A run of β-strand at a protein's surface poses an awkward chemical problem. A partner must line up with its backbone amides and carbonyls, while also fitting side chains against the mixture of greasy, aromatic and charged groups on either side. The target here, a bacterial acyl-CoA thioesterase, presents such a strand, flanked by helices and loops. The binder is a 73-residue miniprotein.

Target sequence: MTEHAEFVVEIPFHDIDLMRVVWHGHYYKYFELARTELFRRHHLDIDQMKELGLMFPVIESHCRYVSSLKYGETAVIRARMVEVEYRLKVTYQVFEATTERRVAKGYTIQVAVNAETGEMHMATPPVIRDLFEA

Starting binder: EREFERSIRFSGYPSANEKYLPNYKLEIDGIKFKPVSATVEDGKFVVEFESEDGTLKATVNLPPFFSIEVEPQ

Co-folded model of the target and the binder:
Amino acid sequence: MTEHAEFVVEIPFHDIDLMRVVWHGHYYKYFELARTELFRRHHLDIDQMKELGLMFPVIESHCRYVSSLKYGETAVIRARMVEVEYRLKVTYQVFEATTERRVAKGYTIQVAVNAETGEMHMATPPVIRDLFEA
Amino acid sequence: EREFERSIRFSGYPSANEKYLPNYKLEIDGIKFKPVSATVEDGKFVVEFESEDGTLKATVNLPPFFSIEVEPQ
Repeated sequence: MTEHAEFVVEIPFHDIDLMRVVWHGHYYKYFELARTELFRRHHLDIDQMKELGLMFPVIESHCRYVSSLKYGETAVIRARMVEVEYRLKVTYQVFEATTERRVAKGYTIQVAVNAETGEMHMATPPVIRDLFEA
Repeated sequence: EREFERSIRFSGYPSANEKYLPNYKLEIDGIKFKPVSATVEDGKFVVEFESEDGTLKATVNLPPFFSIEVEPQ
């Protein structure tokens, strides 16, 4: 059983109007907020990462947009951990809070890296993996 | 149109080492970008991209926040 975490975002006016793609880039920021909450619920926060000497850089991301959000609308970002064994893969669903209209979906893939050496782990350290399996 | 064909796809290992620069990939709404530079500033990786036709510039900021900014040039 994998629980999800949700984060609620009121869309700021400044997130619109560059190449008509401003919504695309800002969703990755929203993804991170929801992922941070997901990690915190599993007792993985920035202090624990530092104590373990680990970093988790994003090595792949993808977002697909289904519909637009309007001013005055609120996004709900639902994040779910779907893989932990070799990499940390998180999926995201974005919907409008009132209508539940689907807005976007995507994923990120992070890898555990030794913070001192920069060396990538071949598999997720068991101490991290075990946090999400319980 | 049934679905918007809007998407962003990014991949690459965060490193300022020039050997890894060609491995960065960015595509926004079907527009392919090529990496121009990767730098480290205050513990953040900043990767600069240029669209294949040279009309757009994109900046990707990596951990702790992942963000993308696009502007004409």

All structures and binding changes described here are a computer model's predictions, not observations.

At the start, the binder's first strand and the following loop pair with the target: Arg6, Ile8, Phe10 and Gly12 form backbone hydrogen bonds with the target's Tyr65, Cys63, Ser61 and Ile59, respectively. Each new design edits the incumbent, the best binder so far, and is compared with it.

Q: How would you characterise the impact of S7G on the modelled bound state?

A: It is destabilised, and the incumbent stays. Binder Ser7, in the pairing strand, only grazes the target's His24 and His62 to Tyr65, yet the glycine design has no reliable pose. Glycine's flexibility may loosen a strand that needs to stay extended.

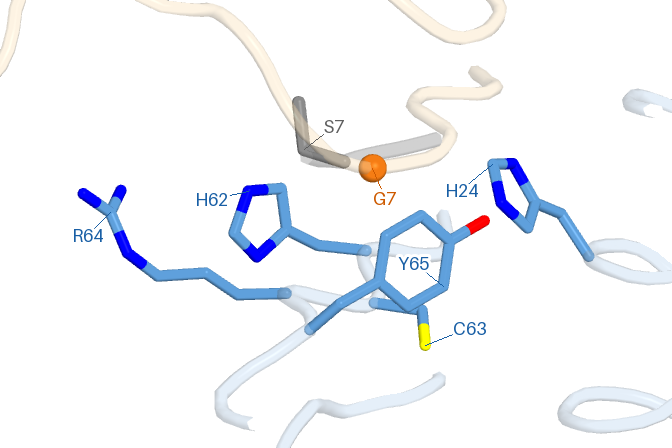
S7G beside the target's His24, His62, Cys63, Arg64 and Tyr65, with the old side chain gray, the new one orange and target residues blue. The close-ups each come from a single predicted structure, whose polar contacts are dashed; only those that persist from model to model count as bonds in the text.

Q: Do P14I and F66L together leave the target bound more firmly?

A: No, less firmly by prediction, so neither is kept. In the binder's loops, Pro14 rests on the target's Pro57, while Phe66 lies against target Tyr28 and hydrogen-bonds through its backbone to Glu32. The new design cannot be placed with confidence. Losing either proline's rigidity or the aromatic ring could be responsible.

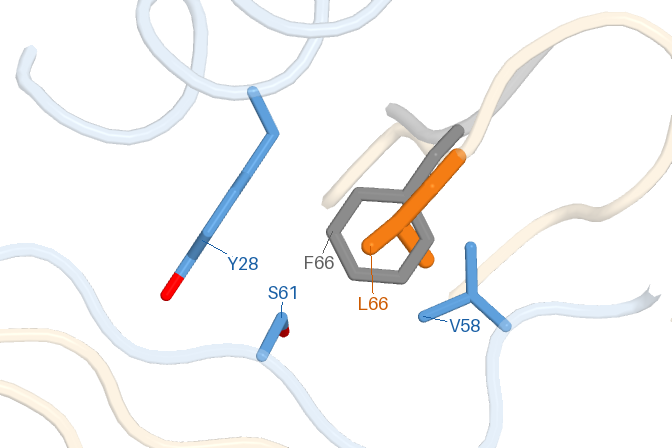
F66L with the target's Tyr28, Val58 and Ser61.

Q: In which direction do P63S and F65L shift predicted affinity?

A: Upward, and this design becomes the incumbent. Binder Ser63, in the fifth strand, still meets target Pro57, and Leu65, in the next loop, still meets Glu32. The gains lie elsewhere: binder Leu62 forms a backbone hydrogen bond with target Val58, and binder Phe10 settles against Val58 and Ile59. Removing proline may let the strand adjust, though the edits are not tested separately.

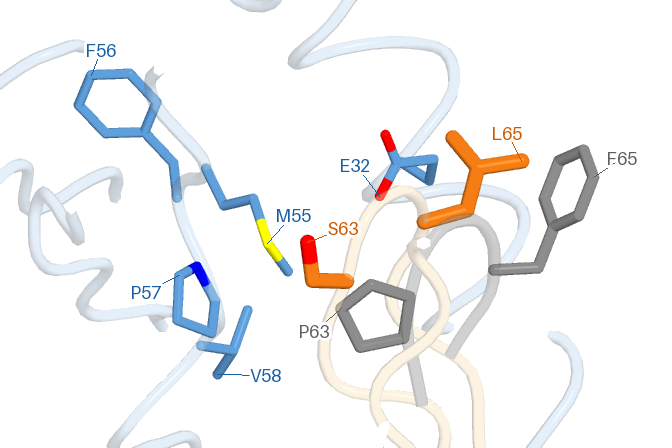
P63S and F65L near the target's Glu32, Pro57 and Val58.

Q: Does L62I disrupt association with the target?

A: No, predicted association is about the same, and the incumbent stands. Isoleucine gives up leucine's contact with target Pro57 but keeps the backbone bond to Val58. Binder Tyr13 takes over from Phe10 and Pro14 against target Ile59, which may compensate.

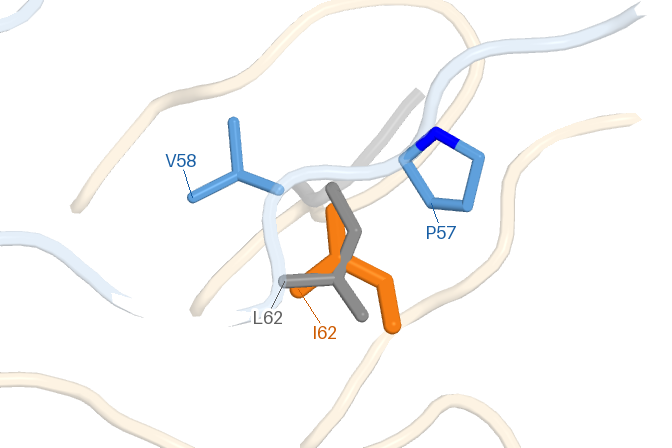
L62I beside the target's Pro57 and Val58.

Q: What does F66K do to the bound state?

A: The model finds it destabilised, so Phe66 stays. That binder ring nestles against the target's Tyr28, Val58 and Ser61. Lysine instead makes a backbone hydrogen bond with target Lys29, the pose shifts, and binder Arg6 and Asp29 lose their hydrogen bonds to target His24. A flexible, charged chain seems a poor substitute on this largely nonpolar patch.

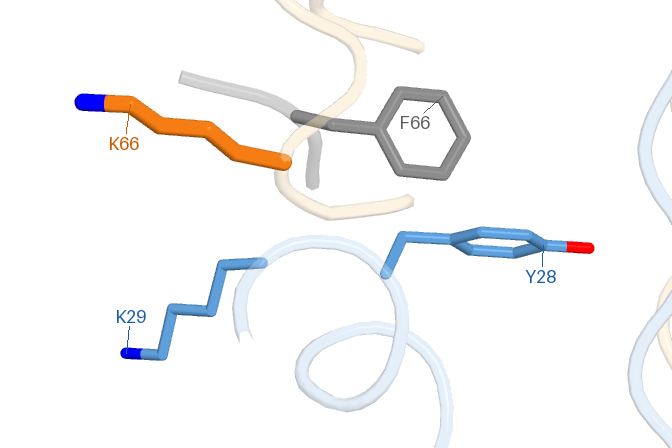
F66K near the target's Tyr28 and Lys29, with the old binder laid onto the new pose.

Q: I'm curious: with R6K and F10E, is the target held more firmly than by the incumbent?

A: No, far less firmly in the prediction, and both are dropped. Binder Arg6 contacts the target's His24 and Tyr65, and Phe10 covers Val58 and Ile59. No dependable pose emerges after the edits. A carboxylate against those hydrocarbon side chains is plausibly costly, but lysine may contribute too.

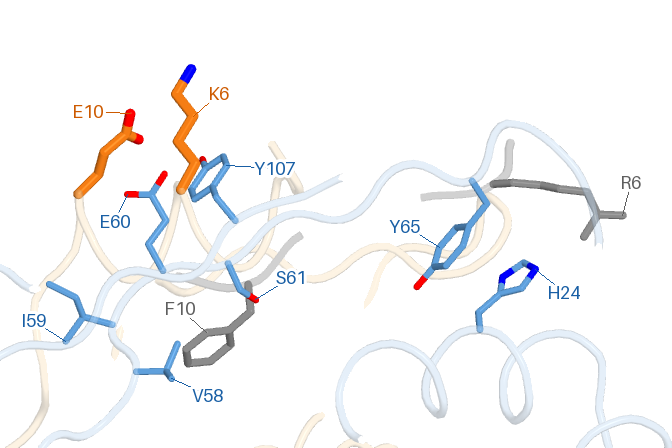
R6K and F10E laid onto the earlier design's pose, near the target's His24, Val58, Ile59 and Tyr65.

Q: Which way would you expect L62Y to move affinity?

A: Downward, the model says, and the incumbent remains. Tyrosine hardly reaches the target's Pro57 and Val58, and the backbone bond to Val58 is gone. Binder Phe10 also leaves target Val58 and Ile59. The stiff, bulky ring probably fits badly where the aliphatic residues preserve backbone pairing.

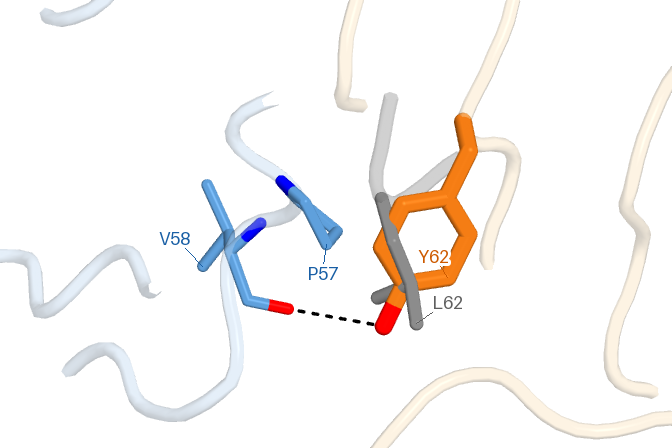
L62Y beside the target's Pro57 and Val58.

Q: Does F45W disrupt the binder's association with the target?

A: No, association is predicted to improve, giving a new incumbent. Phe45, in the binder's fourth strand, has no lasting target contact, whereas tryptophan reaches the target's Met55 and Pro57. Binder Val40 also meets Met55, and Pro14 meets target Val113. This added nonpolar packing apparently outweighs lost hydrogen bonds to the target's His24 and Tyr28.

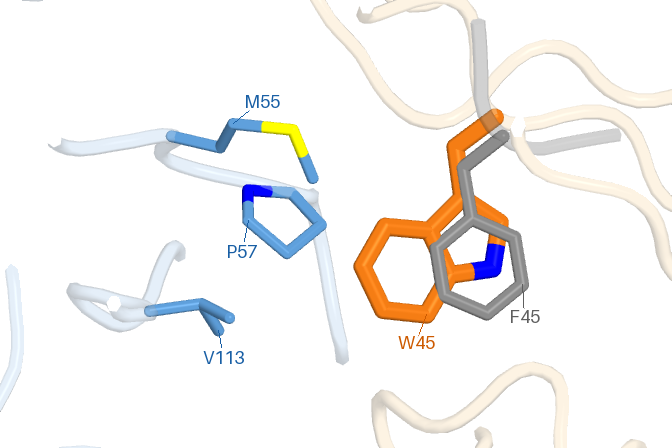
F45W with the target's Met55, Pro57 and Val113.

Q: How would you describe the effect of I8F and P14V on the bound state?

A: It is greatly destabilised in the model, and neither edit survives. Binder Phe8 keeps isoleucine's contacts and adds target Tyr65. Binder Pro14 touches the target's Ile59, Val111, Val113 and Met120, of which valine retains only Met120. A loosened loop or a crowded strand could each explain the drop.

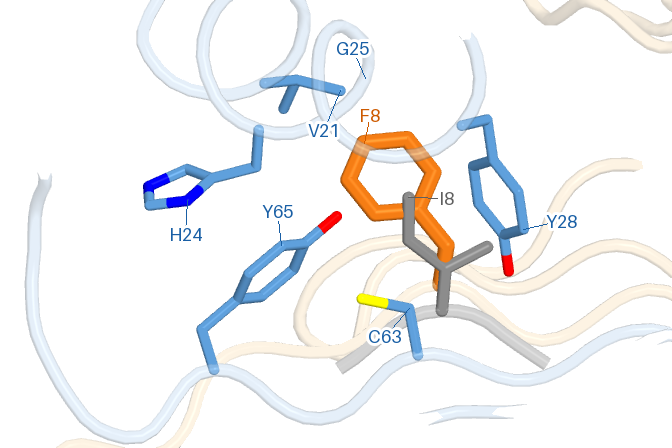
I8F among the target's His24, Tyr28, Cys63 and Tyr65.

Q: Do R6L and Y13V leave the target more firmly bound?

A: No, predicted binding is much weaker, so the incumbent holds. Binder Leu6 keeps the backbone bond to target Tyr65 and adds packing against Arg20 and His24. In the binder's loop, Val13 loses tyrosine's contact with target Met120. Perhaps valine is too short, or leucine ill suited to polar neighbours; the pair cannot tell us which.

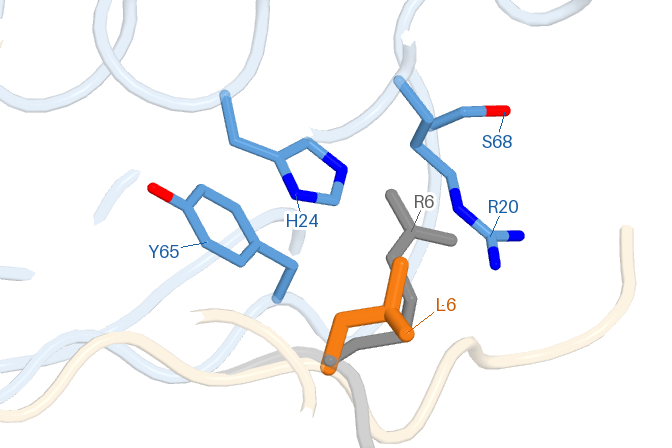
R6L near the target's Arg20, His24 and Tyr65.

Q: Predict the direction in which S15V shifts affinity.

A: Sharply downward, by computation, and Ser15 is retained. This binder loop serine makes no persistent target contact, while valine touches target Gly118. Meanwhile binder Leu62 loses target Pro57 and its backbone bond to Val58, and binder Val40 leaves target Met55. The branched side chain may force the binder to sit differently, gaining a small contact at the expense of better ones.

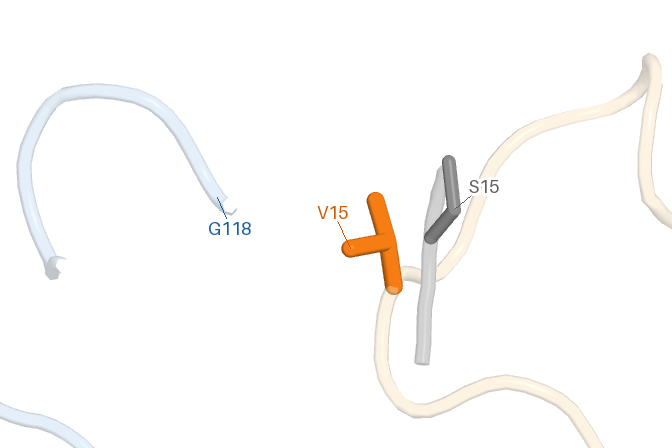
S15V beside the target's Gly118.

Q: Do V40S and L65N disrupt association?

A: Yes, association is predicted to weaken, and both are discarded. Serine in the binder's third strand loses valine's contact with target Met55, while binder Asn65 still lies against target Glu32. Both edits replace hydrocarbon with polar groups that gain no hydrogen bond to the target, a likely cost.

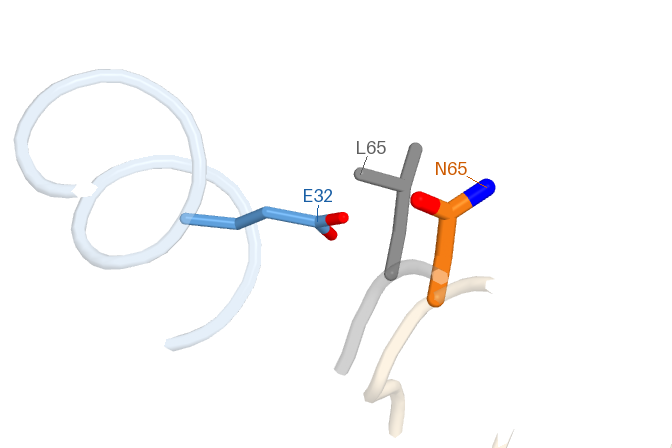
L65N beside the target's Glu32.

Q: How would you characterise the impact of I8N and R9Y on the bound state?

A: Its computed stability is essentially unaltered, so the incumbent stays. Binder Asn8 keeps the backbone bond to target Cys63, and hydrogen-bonds to His24, Tyr28 and Tyr65. Binder Tyr9 trades arginine's hydrogen bond to target His62 for packing across Glu60 and His62. Asparagine may be tolerated because its amide finds partners, although the edits could also offset each other.

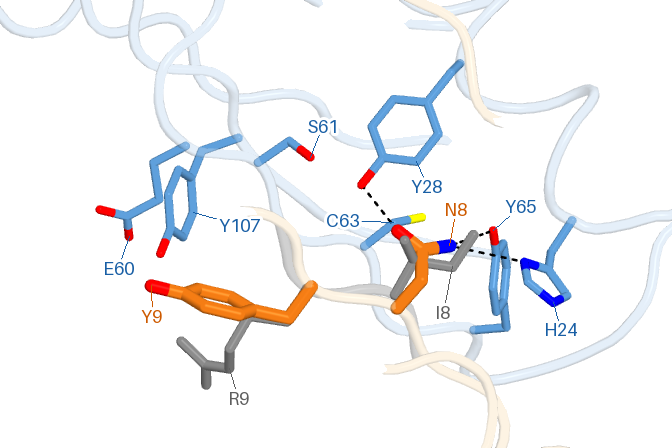
I8N and R9Y with the target's His24, Tyr28, Glu60 and Tyr65.

Q: I'd like to know whether S7T and P64V leave the target bound more firmly.

A: No, the model has it far less firmly bound, and neither is carried forward. Binder Thr7 touches target Arg64 as serine does, and binder Val64 touches target Ile46 as proline does. Binder Ser63 loses target Pro57, but the contacts hardly explain so large a fall.

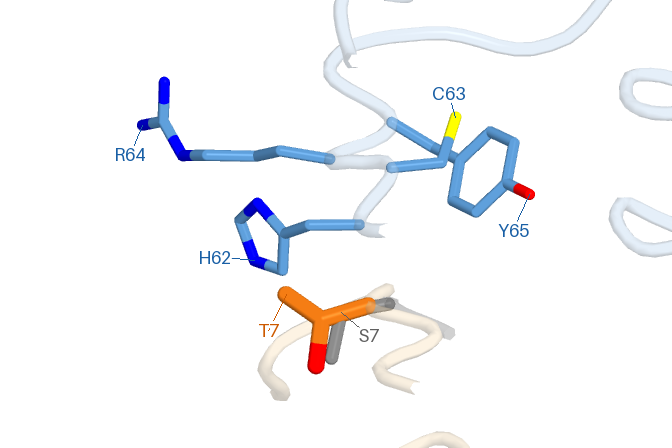
S7T near the target's His62, Cys63, Arg64 and Tyr65.

Q: In which direction does K19E shift affinity?

A: Neither; predicted affinity is about unchanged, and Lys19 stays. This position in the binder's helix has no stable target contact with either charge, which probably explains the indifference.

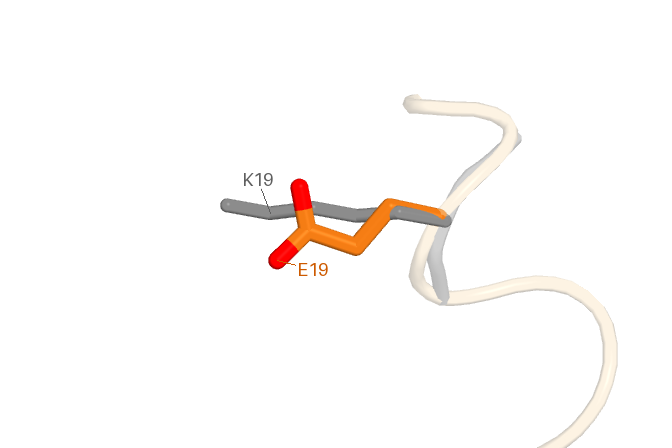
K19E, with no target residue close enough to draw.

Q: Do L62S and I68F disrupt association with the target?

A: Yes, severely in the prediction, and the incumbent is kept. Binder Ser62 still hydrogen-bonds to the backbone of target Val58 but no longer covers Pro57. Phe68, in the binder's sixth strand, meets target Tyr28 as isoleucine does. Binder Pro14 loses the target's Val111, Val113 and Met120. Serine may supply too little nonpolar bulk, or phenylalanine too much.

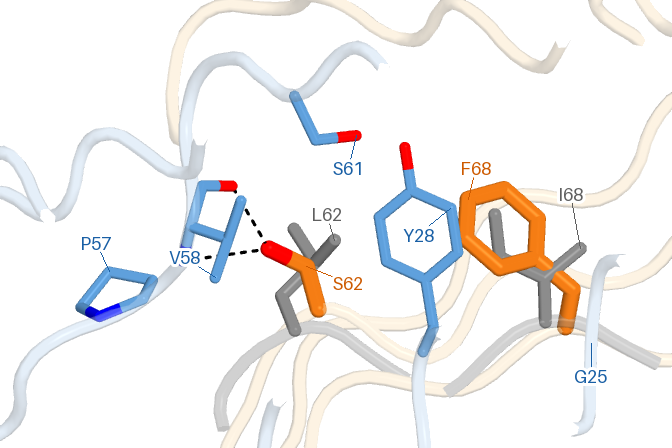
I68F and L62S near the target's Tyr28, Pro57 and Val58.

Q: What impact does R2N have on the bound state?

A: The modelled bound state is about as stable, so Arg2 remains. Neither residue, in the binder's opening loop, makes sustained contact with the target, so removing the charge seems to matter little.

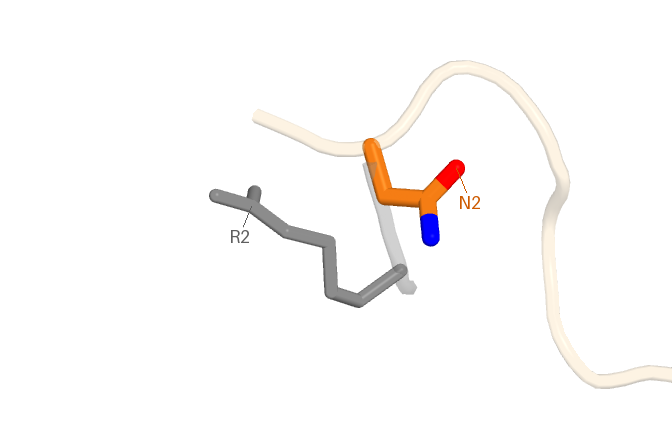
R2N, with no target residue near enough to be shown.

Q: Does L62M leave the target bound more firmly than the incumbent does?

A: Yes, more firmly by prediction, and it becomes the incumbent. Methionine preserves both the packing on target Pro57 and the backbone bond to Val58. Binder Trp45 gains target Val113 and binder Phe66 gains target Thr108, although binder Pro14 loses the target's Ile59, Val111 and Val113. The flexible, unbranched chain may let its aromatic neighbours settle better.

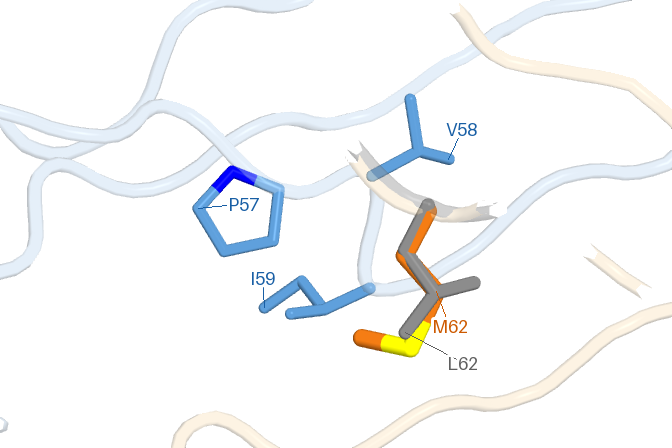
L62M beside the target's Pro57, Val58 and Ile59.

The best design overall carries F45W, L62M, P63S and F65L. It is predicted to bind far better than the starting binder, with a confidently modelled interface.

Final binder: EREFERSIRFSGYPSANEKYLPNYKLEIDGIKFKPVSATVEDGKWVVEFESEDGTLKATVNMSPLFSIEVEPQ

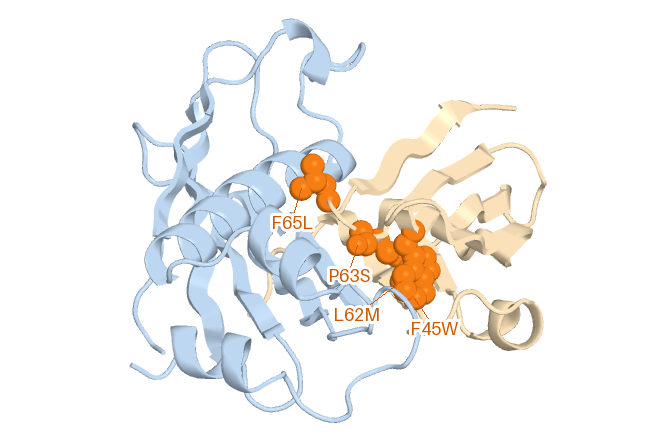
The whole final complex, with the target pale blue, the binder pale orange and side chains that differ from the start as orange spheres.

The predictions favor a binder that pairs its backbone with the target's Ile59, Ser61, Cys63 and Tyr65, through binder positions 12, 10, 8 and 6, and with target Val58 through position 62. Around this frame they favor nonpolar packing: tryptophan at binder position 45 against the target's Met55, Pro57 and Val113, and phenylalanine at 66 against Tyr28, Val58 and Ser61. Position 62 does best with methionine, followed by leucine or isoleucine. Binder Ser63 and Leu65 are favored as a pair, while Asn8 with Tyr9 is tolerated.

The predictions argue against glycine at binder position 7, valine at 15, tyrosine at 62 and lysine at 66. Evidence from paired edits, which is less certain, also favors keeping the binder's Arg6, Pro14 and Pro64, and keeping positions 10, 40 and 65 nonpolar. Changing charge at binder positions 2 and 19, which make no lasting contact, has little predicted effect.